How does a binder cover an oily patch that is bordered by both positive and negative charges? This site on a DUF3310 domain-containing protein from Bifidobacterium sets leucine, isoleucine, valine and alanine among arginines and aspartates. A partner must fit the nonpolar surface while leaving the charged groups either paired or open to water.

The target sequence is: MNKHWVNDPINSPDHYTRSHPGMECIDLTVDTSFCMGNAIKYLWRYHSKGRPVEDLEKARWYLCRCIERGERIAWTRQQRDMLSRLIGQAETVVDCPEYRVWRGIALGDLDSALYDLDQLIEQEENQ

The starting design, a 94-residue minibinder, is: LERLLRRVRALRGYDPPSDRFADEIERVIRDYERGRGSRAERKRRLLDIKARVSAYYRRRIATAGGRSSSLRHQHREFVNVINLARYILFFLGR

Predicted complex (target, then binder):
């Protein structure tokens, strides 16, 4: 087991952080739809389970269900604060597929999130 | 905002319609900076620009006889920058 699962996300450019200290996935998903909650869950954890492409494909499946259902998202203030910490502030925002997926979800622009998720899957397949 | 504006300016140089789209995006960002117009109006302007950009590139791609990969790349670059602006101005901004 790794001794400490804490990294330095500010010094890890163009990469999503591997941990989210002080934040739990359930705190974001508890009031979402089932499909959105599962999409978020698999996006949250894909770095840490050893099968990142499989997890991203599961996230994609649930995101497609959200789109088919015409889901509209209204975030609470707490959820917006969590998302901003997860994605970052204006001066530190990294423009890579992973961060673009999260930005699309935050904006409720699920078509954009799906486009970027497909790019993220391709990126992970080529690693 | 300087990093965002650099991304917007990098969208120029493809053709006159895309230059106009880039200028429109920059104007929304500048109006935000100056507090001009309502938040709802600036949000609507970016969504309108995104829709018009997508319609423009879809038509260009549909009429391309051969390679459309550069047009698809240009379209994606615009969408990425517009969505970044929407996040910075409307999700982070109050």
């Amino acid at each position: 087991m790794n001794k400490h699962w804490v990294n330095d996300p500010i010094n890890s450019p163009d990469h999503y952080t591997r941990s989210h200290p002080g934040m739990e996935c359930i705190d974001l998903t508890v009031d979402t739809s089932f499909c959105m909650g599962n999409a978020i869950k698999y996006l949250w954890r894909y770095h840490s389970k050893g099968r990142p492409v499989e997890d991203l494909e599961k996230a994609r499946w649930y995101l497609c269900r959200c789109i088919e259902r015409g889901e509209r998202i209204a975030w609470t203030r707490q959820q917006r604060d969590m998302l901003s910490r997860l994605i970052g502030q204006a001066e530190t925002v990294v423009d890579c597929p992973e961060y673009r997926v999260w930005r699309g979800i935050a904006l409720g622009d699920l078509d954009s999130a799906l486009y970027d998720l497909d790019q993220l899957i391709e990126q992970e397949e080529n690693q | 905002l300087e990093r965002l504006l650099r991304r917007v300016r990098a969208l120029r140089g493809y053709d006159p319609p895309s230059d106009r789209f880039a200028d429109e995006i920059e104007r929304v960002i500048r109006d935000y900076e100056r507090g001009r117009g309502s938040r709802a109006e600036r949000k609507r302007r970016l969504l309108d620009i995104k829709a018009r950009v997508s319609a423009y590139y879809r038509r260009r791609i549909a009429t391309a006889g051969g390679r459309s990969s550069s047009l698809r790349h240009q379209h994606r670059e615009f969408v990425n920058v517009i969505n970044l602006a929407r996040y910075i101005l409307f999700f982070l901004g109050r």

All structures and outcomes here are computed rather than measured, with each verdict on binding drawn from a prediction about the interface.

The binder meets the site mainly through its fourth helix, with further contacts from the first and third. Each variant is built on and compared with the baseline, the best design up to that point.

What does R3Y do in the binder's first helix? Predicted affinity is about the same, and the starting design remains the baseline. Arg3 only grazes target Glu91 and Thr92, and the tyrosine is just as loosely associated with target Val93 and Asp95. Neither side chain seems engaged enough to matter.

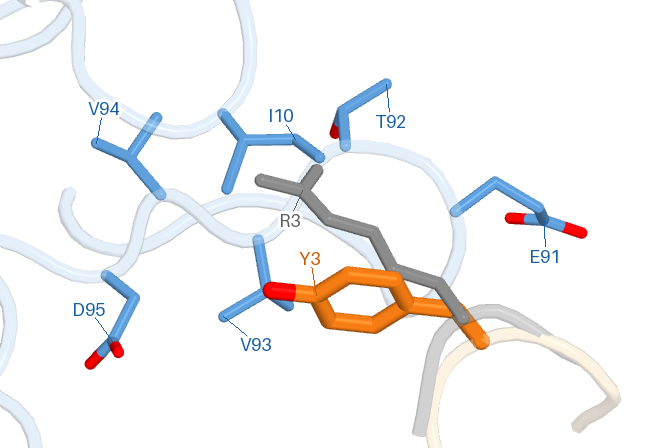
R3Y near target Glu91, Thr92, Val93 and Asp95, with the old side chain gray, the new one orange and target residues blue. Throughout, dashed lines are the polar contacts of just the one model drawn; some don't hold up in repeat predictions, and the text doesn't count them.

How does F91R, in the fourth helix, fare? It ranks far lower. Binder Phe91 lies against target Arg80, Leu83, Ser84 and Ala106, and its backbone hydrogen-bonds to that arginine. The variant yields no reliable pose, so its contacts are unknown, but a positive charge is presumably unwelcome in a largely nonpolar niche beside another arginine.

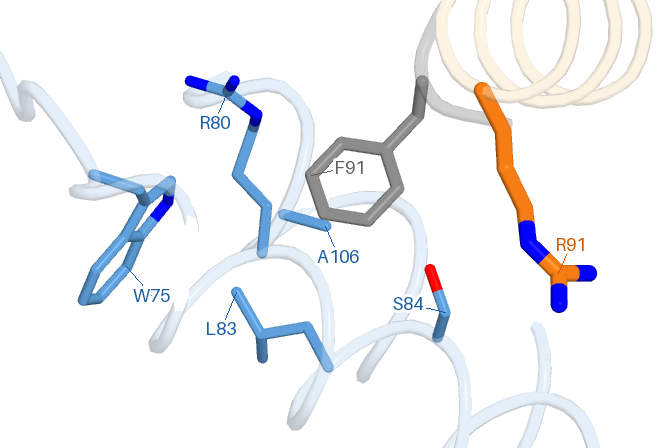
F91R with target Trp75, Arg80, Leu83, Ser84 and Ala106.

What follows from F91M/R94H, which also alters the binder's last residue? The predicted effect is negative. Met91 still reaches target Arg80 and Leu83 and makes a backbone hydrogen bond to target Ser84, but loses the packing against Ala106. Binder Lys50 gives up its bond to target Ser112, while binder Asn83 gains one to target Asp109. Neither Arg94 nor His94 holds a steady contact, so the missing ring is the likelier cause, though the replacements are not separated.

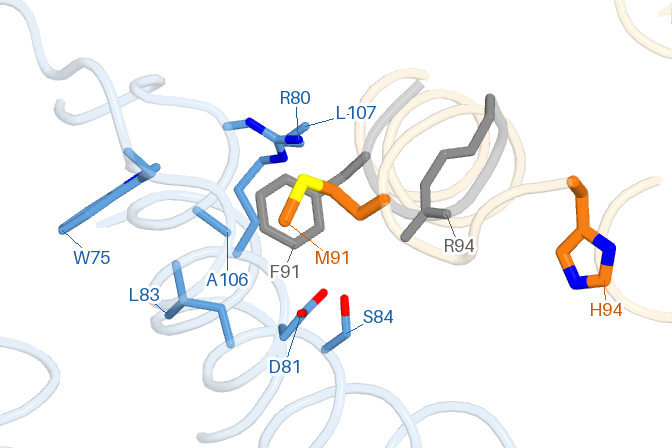
F91M/R94H with target Arg80, Leu83, Ser84 and Ala106.

Where does L84A/R94Q, in the fourth helix and the tail, rank? It ranks higher and becomes the baseline. Binder Leu84 rests on target Val93 and Arg103, whereas alanine only brushes Arg103, and the new Gln94 settles against target Arg80.

The surroundings adjust too. Binder Asn83 bonds to target Asp109, and binder Arg86 trades its salt bridge with Asp109 for a hydrogen bond to the backbone of target Leu107. Binder Lys50 loses its bond to target Ser112. A like-charge approach between binder Arg39 and target Arg80 disappears, while another appears between binder Arg7 and target Arg103. A smaller side chain may let the helix seat differently, but neither replacement can be credited alone.

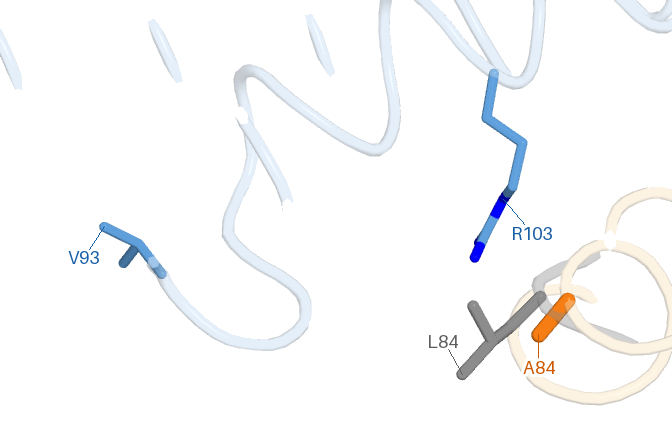
L84A beside target Val93 and Arg103.

What is the effect of N83I, one position back along the helix? It is predicted to diminish binding greatly. Asn83 touches target Leu107 and hydrogen-bonds to target Asp109. Isoleucine contacts both, along with target Ser112, but cannot donate that bond. Covering a carboxylate with hydrocarbon is probably costly, even though binder Arg86 regains its salt bridge to it.

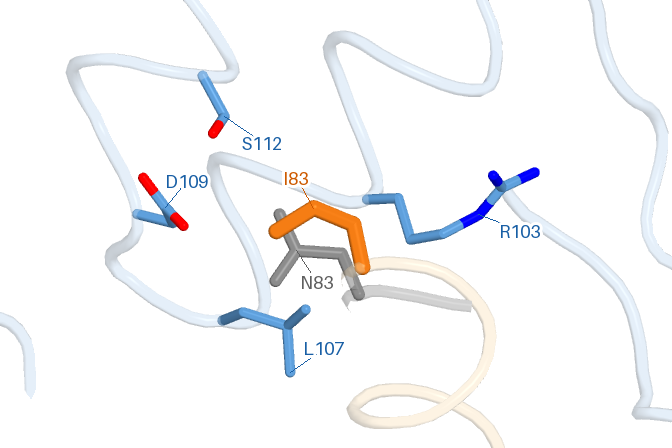
N83I among target Arg103, Leu107, Asp109 and Ser112.

How does F91I compare with the baseline? It is a far poorer predicted binder. The phenyl ring spans target Arg80, Leu83, Ser84 and Ala106, while isoleucine reaches only target Leu107. New contacts elsewhere, including binder Ile88 against target Ala90, do not compensate. Nonpolar character alone appears insufficient when the side chain is short and branched.

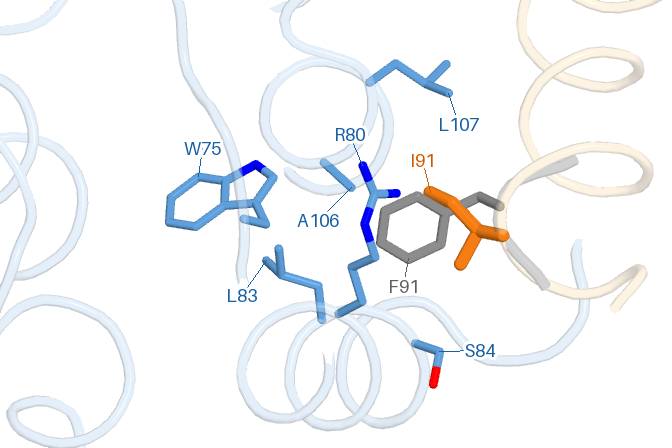
F91I with target Arg80, Leu83, Ala106 and Leu107.

What happens with N83Q, which lengthens the side chain by one carbon? Predicted affinity is far lower. Glutamine keeps the hydrogen bond to target Asp109 and the contact with Leu107, and adds packing against target Arg103. These contacts do not explain the loss, although a longer, more flexible amide may fit the same space less comfortably.

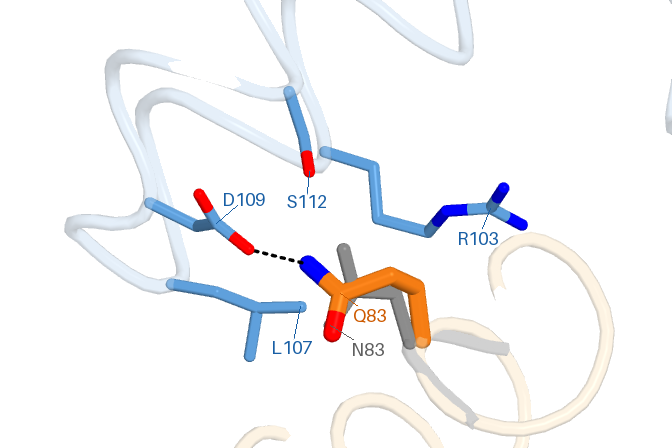
N83Q beside target Arg103, Leu107 and Asp109.

What does Y87R do in the fourth helix? The predicted effect is strongly negative. Binder Tyr87 nestles against target Ile87 and Arg103, but the arginine finds no lasting partner and the binder adopts a different pose. A ring can lie along the target's arginine, whereas a second positive charge would plausibly be repelled.

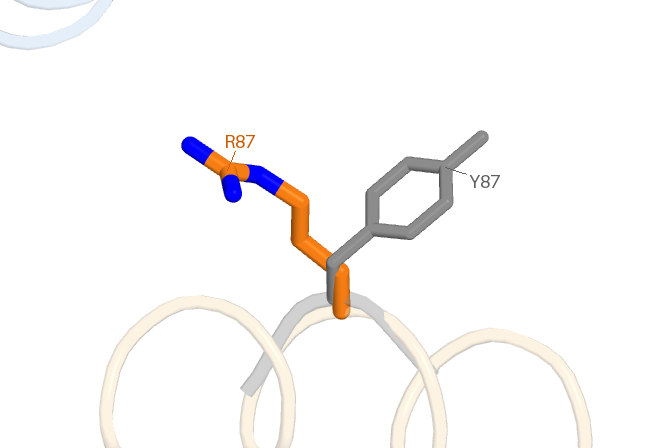
Y87R, with the old binder laid onto the new pose and no target residue near enough to draw.

How does K50R, a charge-preserving replacement in the third helix, turn out? It ranks lower. Arginine keeps the lysine's salt bridge to target Asp109 and adds a hydrogen bond to target Ser112. However, binder Asn83 loses its hold on target Leu107 and Asp109, and binder Arg86 switches from the Leu107 backbone to Asp109. The larger cation may disrupt a more useful arrangement around the aspartate.

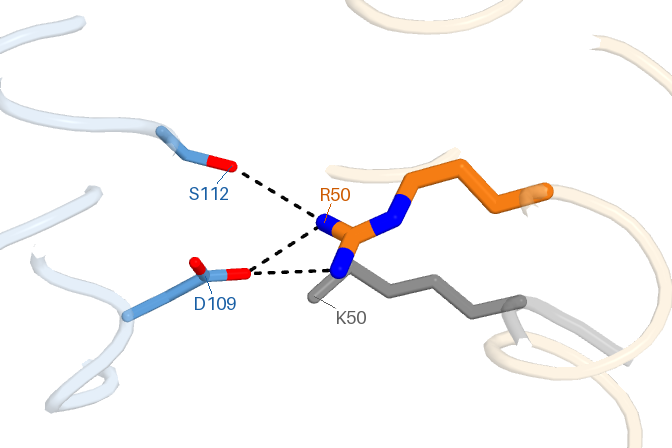
K50R with target Asp109 and Ser112.

What comes of R86H, in the fourth helix? It is predicted to boost binding, and joins L84A/R94Q in the baseline. Histidine stays against target Leu107 without the arginine's hydrogen bond to that residue's backbone, and binder Phe91 now reaches Leu107 as well. A compact, mostly neutral ring may allow better packing around this leucine, outweighing the lost bond.

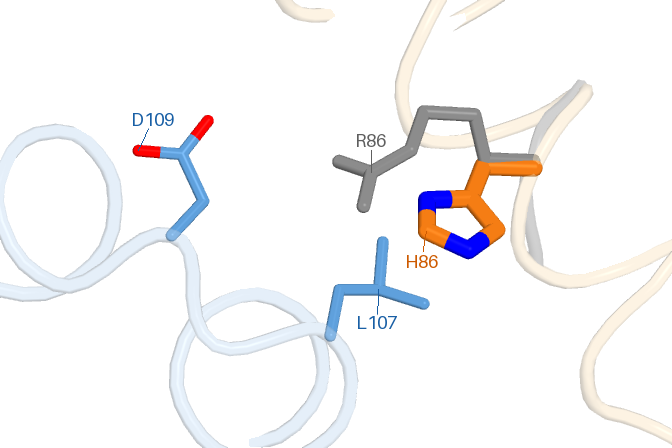
R86H beside target Leu107 and Asp109.

Where does N83Y/H86V stand? It ranks far lower, with no dependable pose. In the baseline, binder Asn83 fits against target Arg103 and Leu107 while bonding to Asp109, and binder His86 also leans on Leu107. A bulky tyrosine being rejected would match the earlier results at position 83, but valine may contribute too.

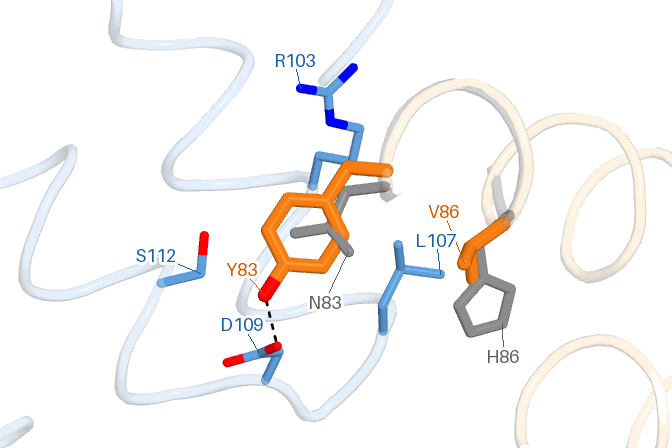
N83Y/H86V with target Arg103, Leu107, Asp109 and Ser112.

What about E33A/R76H, in the second and fourth helices? The predicted effect is neutral, so the baseline stays. Binder position 33 has no steady contact as glutamate or alanine. His76 preserves the arginine's packing against target Tyr115 and adds a hydrogen bond to target Asp116, with no evident net benefit.

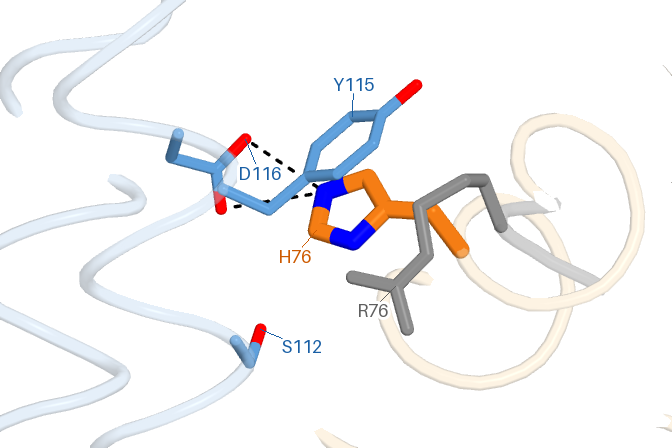
R76H near target Ser112, Tyr115 and Asp116.

What results from N83F/Y87F, on successive turns of the fourth helix? Predicted affinity is far lower. The variant cannot be placed with confidence, but neither new side chain can hydrogen-bond as Asn83 does with target Asp109, or as Tyr87 does with the backbone of target Ser84 and Gly88. This pair alone cannot show which replacement is responsible.

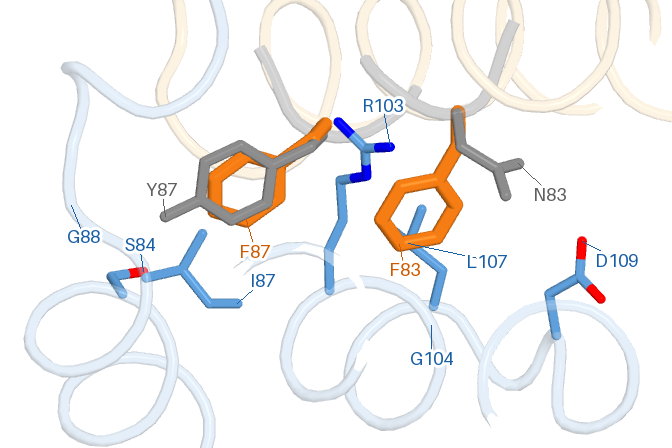
N83F/Y87F laid onto the earlier design's pose, with target Ser84, Gly88, Arg103 and Asp109.

What does R76H do by itself? It ranks level with the baseline and is not kept. Histidine again takes the arginine's place against target Tyr115 and bonds to target Asp116. Toward the edge of an interface, such a bond may merely replace one made with water.

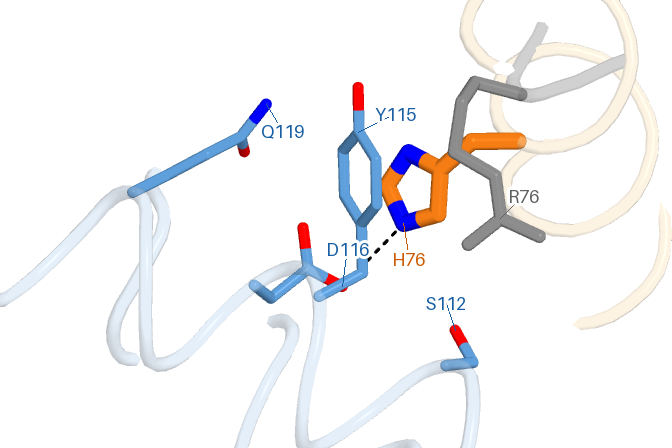
R76H with target Tyr115, Asp116 and Gln119.

How does R76H/Y87F compare? Predicted affinity is essentially unchanged, and the baseline stands. His76 behaves as before, while Phe87 keeps the packing against target Ile87 and Arg103 without the tyrosine's backbone bonds. Binder Asn80 also picks up contacts with target Arg100 and Arg103. Since R76H alone is neutral, the hydroxyl appears dispensable, which points to N83F as the main liability in N83F/Y87F.

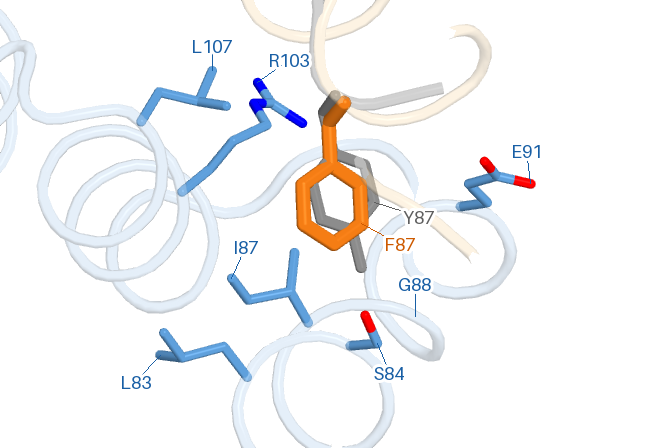
Y87F among target Ser84, Ile87, Gly88 and Arg103.

What is the outcome of N80R/Q94I, in the fourth helix and the tail? This variant is a poorer predicted binder. Binder Asn80 only skims target Arg100 and Arg103. Arginine there bonds to target Gln119 but presses against Arg100, bringing like charges together. Binder position 94 has no persistent contact in either design, so repulsion is a plausible cause, though not an isolated one.

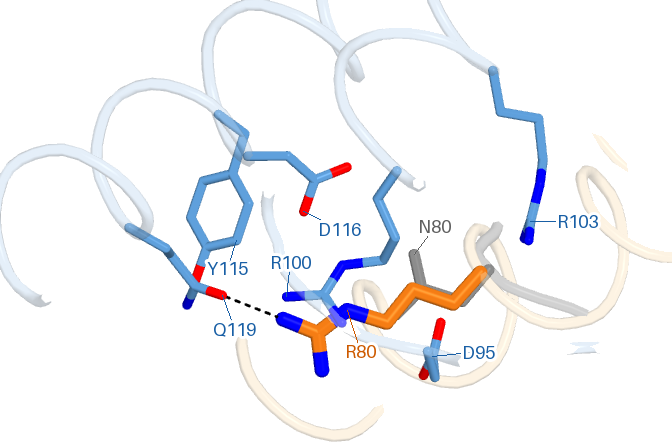
N80R near target Arg100, Arg103 and Gln119.

What does R67D, a charge reversal in a binder loop, bring? It ranks about the same and is not carried forward. Neither side chain engages the target steadily, and new contacts between binder Arg3 and target Glu91 make no apparent difference.

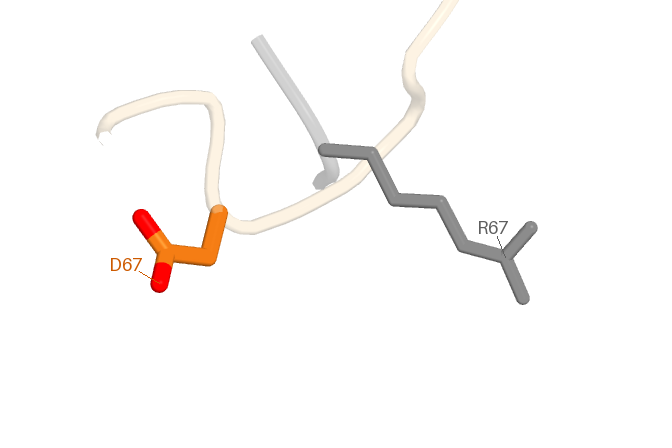
R67D, with no target residue close enough to be drawn.

How does A84Y/F91L fare in the fourth helix? It is predicted to diminish binding sharply. Tyr84, like the alanine, hardly meets target Arg103. Leu91 retains target Leu107 but gives up Arg80, Leu83 and Ala106, and binder Tyr87 loses its bond to the backbone of target Gly88. The reduced packing resembles that of F91I, although added bulk at binder position 84 may share the blame.

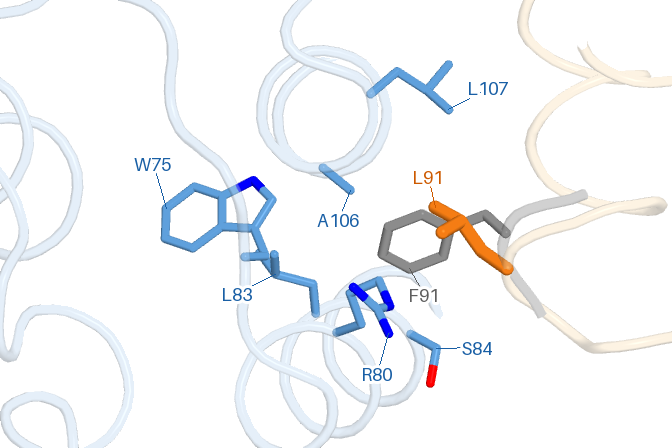
F91L with target Arg80, Leu83, Ala106 and Leu107.

The best design overall carries L84A/R86H/R94Q, ranks far higher than the start and has a confidently predicted interface. Its sequence is: LERLLRRVRALRGYDPPSDRFADEIERVIRDYERGRGSRAERKRRLLDIKARVSAYYRRRIATAGGRSSSLRHQHREFVNVINAAHYILFFLGQ

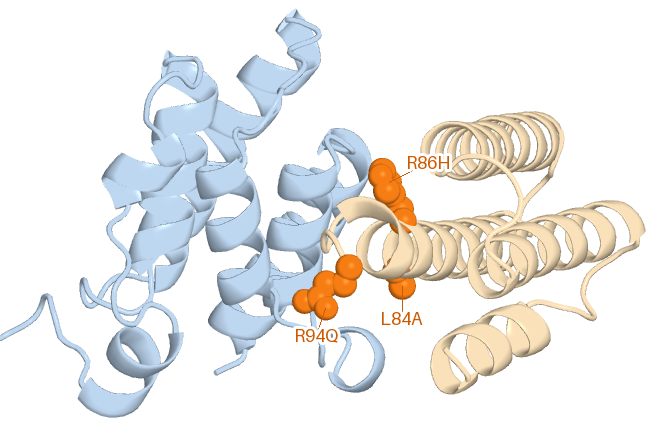
The whole final complex, with the target pale blue, the binder pale orange and the side chains of L84A/R86H/R94Q as orange spheres.

For this target, the predictions favor a helix whose interface is carried by binder positions 83, 87 and 91. Position 91 does best with phenylalanine, spread across target Arg80, Leu83, Ala106 and Leu107. Position 87 calls for an aromatic ring, tyrosine or phenylalanine, against target Ile87 and Arg103. Position 83 favors the short amide of asparagine, bonded to target Asp109. In support, the binder does better with lysine than arginine at 50, facing that aspartate, and with histidine than arginine at 86, beside target Leu107. Binder Ala84 and Gln94 are favored as a pair.

The predictions argue against arginine at binder positions 87 and 91, and probably at 80, all of which face target arginines. They also disfavor aliphatic substitutes for Phe91 and longer or nonpolar substitutes for Asn83. The replacements tried at binder positions 3, 33, 67 and 76 matter little, and an added hydrogen bond is no guarantee of higher predicted affinity.